Researcher: The target is a C2 domain-containing protein from Kalanchoe fedtschenkoi.

Target sequence: MSSSKILEVTLISCEGLTISRKKSLKRNARGVIRVPPSMEVFSTNLDKEGGAHPRWNEKFTMEMPPRAAGFDVEVCDGFGKVIGAARVPATDFSSGVLPDGHLNFLSYRLRERSGKFNGVVNVSVRVVKRKEEEGNGFGCGYVVGVPSRVVTGFPVFSGTN

Starting minibinder: MKINVPYEVKEITIEIDGEKVEAFLLKFESKSGALMETLAAKGEDIEKLSKMMGEGVSFLEFENIEEVEEYAEKILREYVL

Predicted structure:
């Protein structure tokens, strides 16, 4: 009945990651995306340069199963321990008021297993096409080279939500 | 009935790899608590902005900030309310 969607998700960066009381993450952050109930996992390379403020700018093309409520982002240290996680609900990037292909920039506060906030993750999401209606839409206006960088100069959300 | 939620609309200049483009920024907190930032193209700059932002990326286009404010109501009703 409902169709799946194809998403382009860019896991851009994080800010303010800590690994213990007032101890910042030093290196080797990795981002991970999961789309329950699918078993697929998407992982970035390790960020060796950004410390507590990793920057990946890695893009993933993924199929979102029908009726999936959204996807999850986890951030791990270099040993694979999850430092924080966030849910990206479908309602934040899938609506009728913006055309398919529109790029949504979203920032979420990460949560530790305890529920305590730890840092912020920045992503972009666009709905590339619906599986049943590809090639007929006008939403993908033009083919241009894709820079690895997202727009500079945007403020990073670092406050409380 | 008017919408009474916090949001910000402003005109900004975006610089990518030394190139400058004008755009409109709509900023708000979604129902889920996410900070959302949405770009719209200003006039003729839509193709330049699209080229800078990536293959197949689409933008709404407006002439001035008043048009963005009028459209923001639709966006806010969808994402916040």

Modeller: All structures and binding effects here are predicted, not measured.

Researcher: The first step mutates the binder: E to L at position 15 and E to N at 55. E15 grazes target T152, and E55 rests on target V143. Do you estimate stronger, weaker or unchanged binding?

Modeller: Weaker, by this estimate. N55's backbone hydrogen-bonds to target R126, but L15 only brushes target R149, and the binder shifts. Binder I16 leaves target V151, which may contribute.

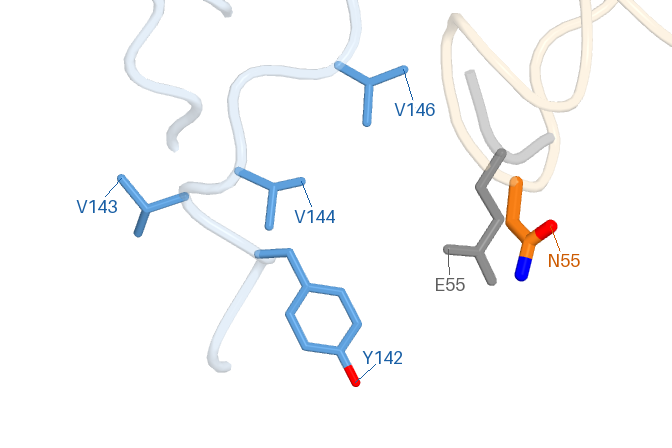
E to N at 55 near target V143 and V144, with the old side chain gray, the new orange and target residues blue. Dashes in these pictures mark polar contacts in a single prediction; the discussion ignores those that don't recur across predictions.

Researcher: Again from the start: S to Q at 32, L to P at 35, E to K at 37. S32 hydrogen-bonds to target D92; L35 and E37 pair backbones with target S107 and F105. How does binding change?

Modeller: Predicted binding erodes sharply, with no reliable pose. Proline lacks the backbone NH used in strand pairing, making it the likeliest cause.

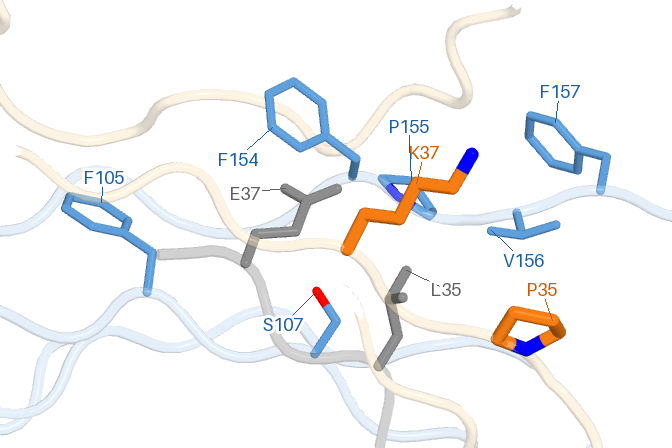
E to K at 37 and L to P at 35, with target F105 and S107.

Researcher: Take S to T at 32, S to A at 58 and Y to F at 79. These hydrogen-bond to target D92, the D100–H102 loop and S95, respectively. True or false: the mutations favor binding.

Modeller: True, as predicted, making this the best design so far. T32 keeps its bond and packs against target D92. A58 keeps backbone bonds with target G101 and meets P99, while F79 adds target V97. Nonpolar packing may outweigh the lost hydrogen bonds.

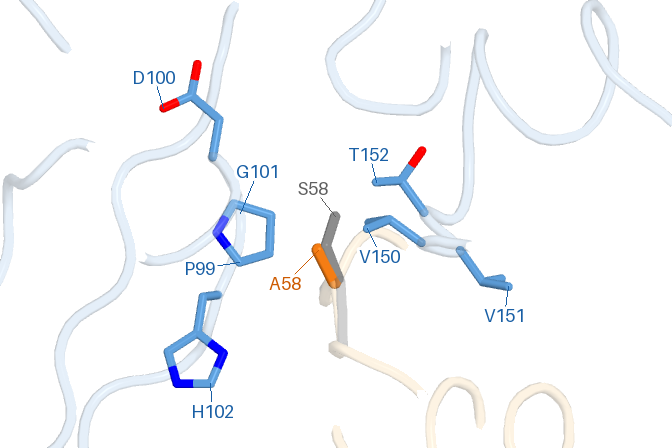
S to A at 58 beside target P99 through H102.

Researcher: Building on that: S to P at 30, V to L at 57, E to K at 61, K to R at 74. V57 lies against target R126, S30 and K74 skim target D92 and V97, and E61 has no steady partner. Your estimate?

Modeller: Much weaker, by this estimate, with no dependable pose. Proline may distort the binder's strand, but no mutation is isolated.

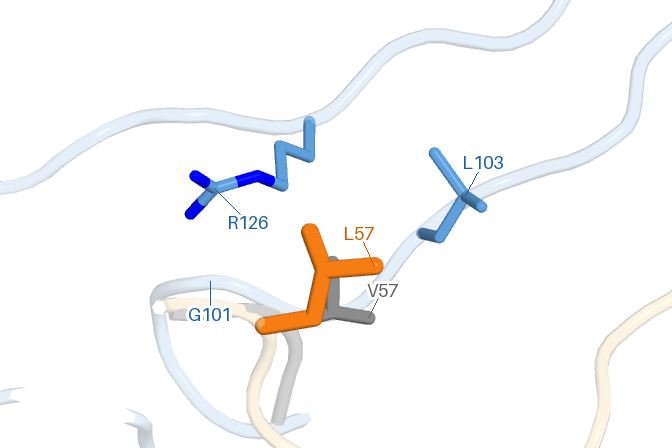
V to L at 57 near target G101, L103 and R126.

Researcher: What about G to D at 56, V to Y at 57 and F to K at 79? G56 and V57 contact target R126; F79 sits against target D92, S95, V97 and L98.

Modeller: Modelled binding drops steeply, leaving the pose uncertain. Lysine probably suits that partly hydrophobic patch poorly, and the loop may be crowded.

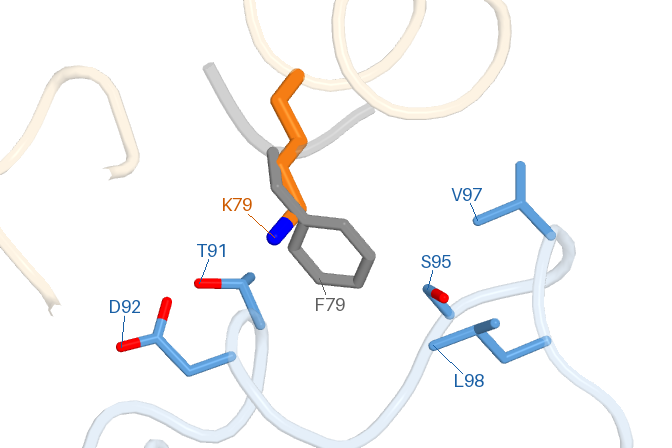
F to K at 79 with target D92, S95, V97 and L98.

Researcher: Next, I to V at 14, which has no steady contact, and V to T at 57, against target R126. Would they favor binding?

Modeller: No, they are expected to disfavor it. In a shifted pose, V14 reaches target V146, but T57 only grazes target G101, L103 and R126. Threonine's hydroxyl may replace a useful methyl.

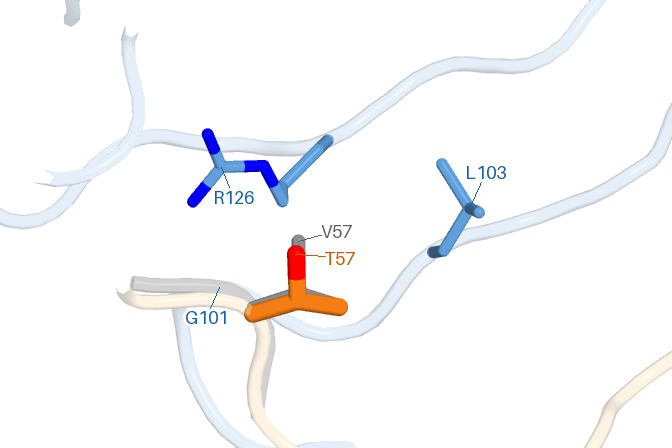
V to T at 57 near target G101, L103 and R126.

Researcher: Consider F to I at 59, F to Y at 62 and Y to P at 71. Only Y71 has a steady contact, hydrogen-bonding to target V97's backbone. Stronger or weaker?

Modeller: Far weaker, by this estimate, and no trustworthy pose emerges. Proline cannot supply that side-chain bond and probably disrupts the binder's helix.

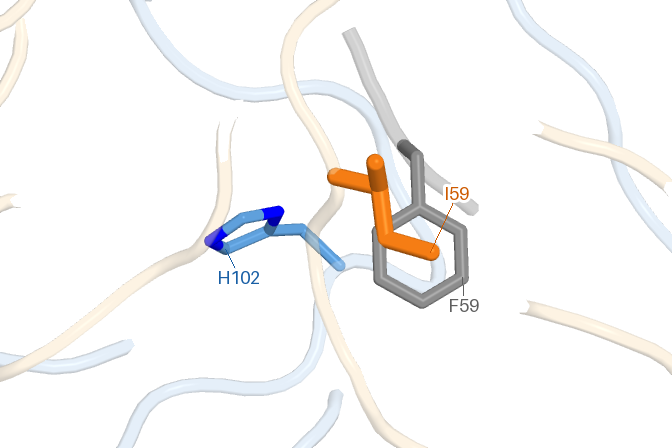
F to I at 59 near target H102.

Researcher: Now V to G at 57, A to E at 58 and F to L at 79. The old residues pack against target R126, P99–G101 and the V97–L98 patch, respectively. What happens?

Modeller: Predicted binding erodes badly, without a settled pose. Glycine and leucine offer less packing surface, and glutamate may be repelled by target D100.

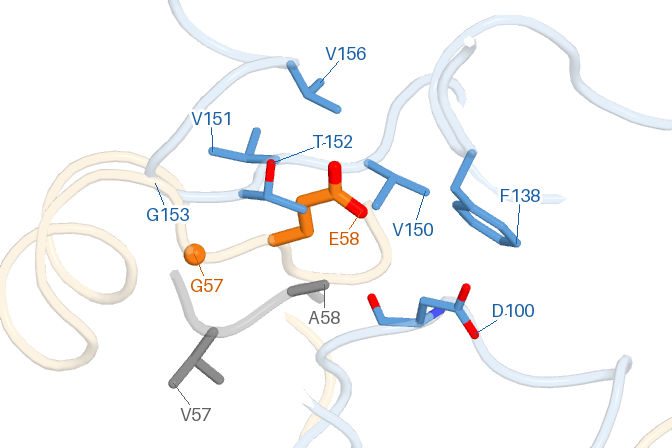
A to E at 58 and V to G at 57, with target D100 and V150 through G153.

Researcher: Take D to N at 45, which lacks steady contacts, and E to P at 55, now just brushing target R126. True or false: they favor binding.

Modeller: True, in the prediction, and both carry forward. The pose moves, but N45 gains no partner and P55 only skims target R126 and V144. These contacts don't explain the gain.

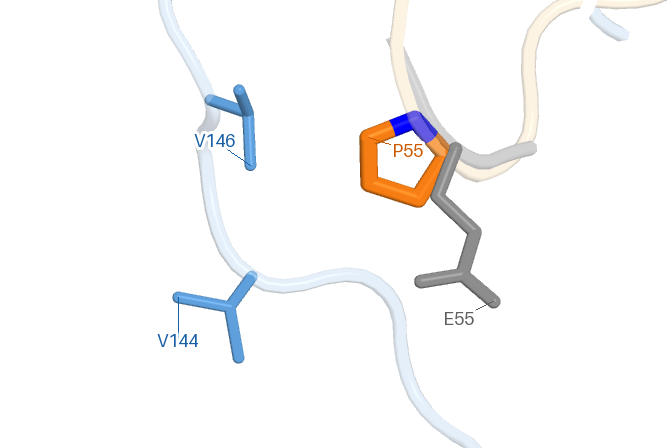
E to P at 55 near target V144 and V146.

Researcher: Then E to D at 11, I to V at 12, S to A at 30 and T to V at 38. E11 and I12 lack steady contacts; S30 grazes target D92, and T38 target L98 and H102. Your estimate?

Modeller: Stronger, by this estimate, giving a new best design so far. The new residues make faint contacts at most, but the binder repositions. Its T13 pairs backbones with target S158, while its I14 and L25 pack against target P155 and F157. The benefit therefore seems indirect.

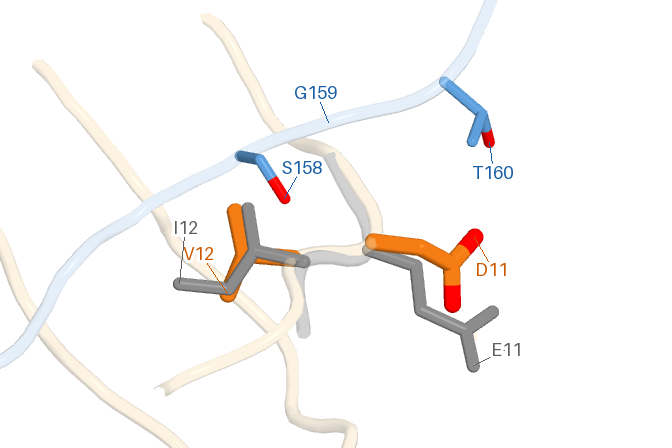
I to V at 12 and E to D at 11, beside target S158 through T160.

Researcher: From there: M to E at 36, V to I at 38, L to V at 60. M36 rests on target D92 and L106, V38 skims target L98 and H102, and L60 meets target P99. How does binding respond?

Modeller: Computed binding falls sharply, with no credible pose. Glutamate may bring like charges together at target D92 while sacrificing hydrophobic contact.

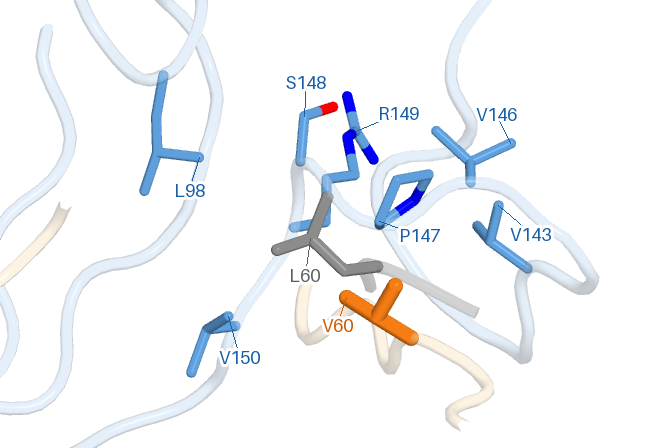
L to V at 60 with target L98 and V146 through V150.

Researcher: Suppose G to Q at 56, whose backbone bonds to target R126, and F to H at 79, on the target's V97–L98 patch. Do they favor binding?

Modeller: No, predicted binding is far worse and the pose unresolved. The loop may need glycine's flexibility, or the patch a less polar ring.

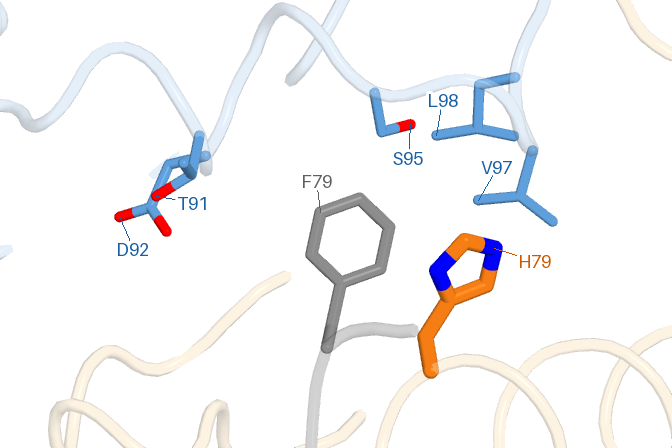
F to H at 79 with target D92, S95, V97 and L98.

Researcher: Try D to Q at 17, which hydrogen-bonds to target T152, and E to Q at 37, which contacts target F105 and F157. Stronger, weaker or preserved?

Modeller: Roughly preserved, by this estimate, so neither is kept. Q37 retains both contacts, suggesting its charge is dispensable. Q17 loses target T152 and binder T13 loses target S158, at little apparent cost.

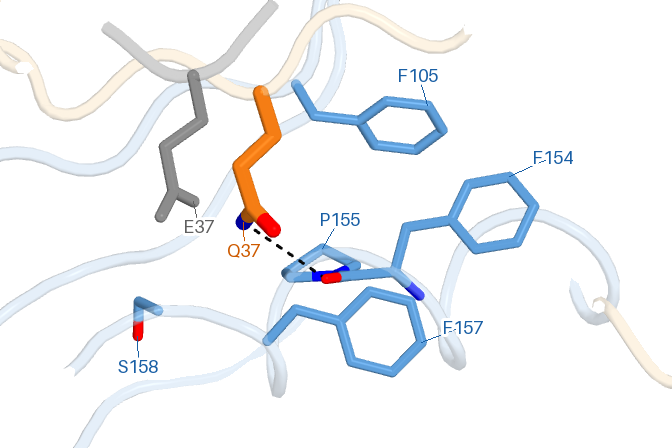
E to Q at 37 near target F105 and F157.

Researcher: Next, I to L at 3, I to V at 14, I to K at 16 and P to E at 55. I3 has no steady partner. I14 and I16 cover target V151, P155 and F157 between them, and P55 now meets target S148 and R149. The effect?

Modeller: Predicted binding stays about level, and the mutations are dropped. V14 still holds target F157 and K16 target P155, while E55 merely brushes target R126. A regained backbone bond from binder A58 to target H102 may offset the losses.

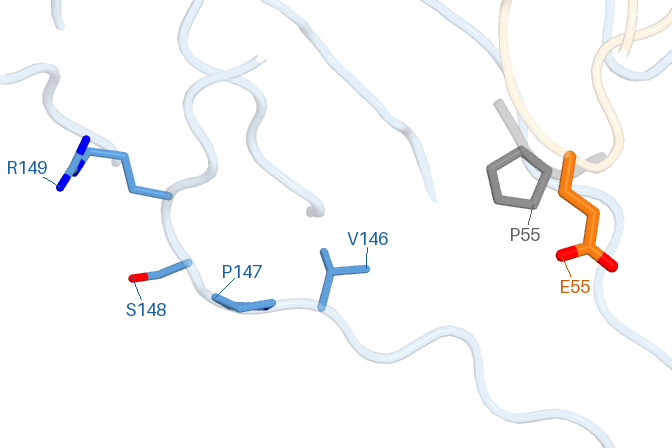
P to E at 55 near target V146 through R149.

Researcher: Take I to T at 14, against target P155 and F157, and A to R at 58, against target P99 and G101. True or false: they favor binding.

Modeller: False; predicted binding is much weaker. R58 keeps target G101 but loses P99. T14 loses its contacts, and binder T13 and I16 also disengage. Polar threonine may loosen this hydrophobic edge, though arginine could share the blame.

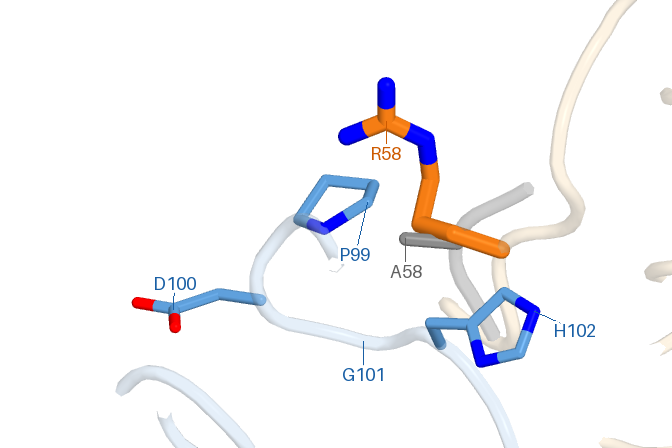
A to R at 58 beside target P99 through H102.

Researcher: Which design is best overall?

Modeller: The one from step ten, predicted to bind far better than the start, with a confident interface. It carries D11, V12, A30, T32, V38, N45, P55, A58 and F79.

Final sequence: MKINVPYEVKDVTIEIDGEKVEAFLLKFEAKTGALMEVLAAKGENIEKLSKMMGPGVAFLEFENIEEVEEYAEKILREFVL

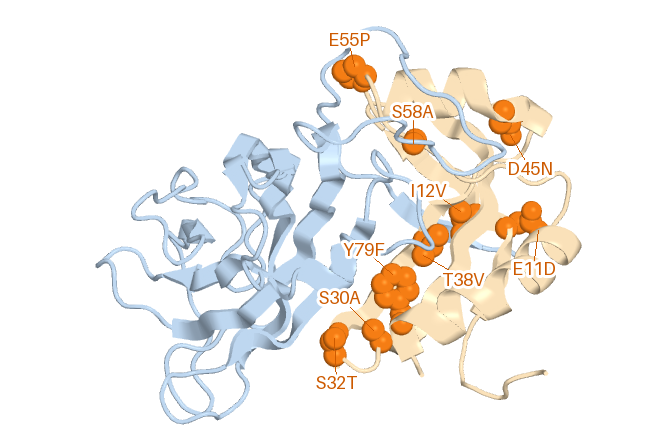
The final complex, target pale blue and binder pale orange, with mutated side chains as orange spheres.

Researcher: What does this target want from a binder?

Modeller: The predictions favor a strand whose positions 35 and 37 pair with target S107 and F105, with hydrophobic M36 against target L106 and a small hydroxyl side chain at 32 for target D92. They favor binder F79 on target V97 and L98, Y71 bonding to target V97, a compact G56–V57–A58 loop beside target R126 and G101, and a nonpolar residue at 14 for target F157.

They disfavor proline in the binder's strands or helices, charge at 36, 58 or 79, and polar residues at 14 or 57. Each warning is an inference, since every step combines mutations.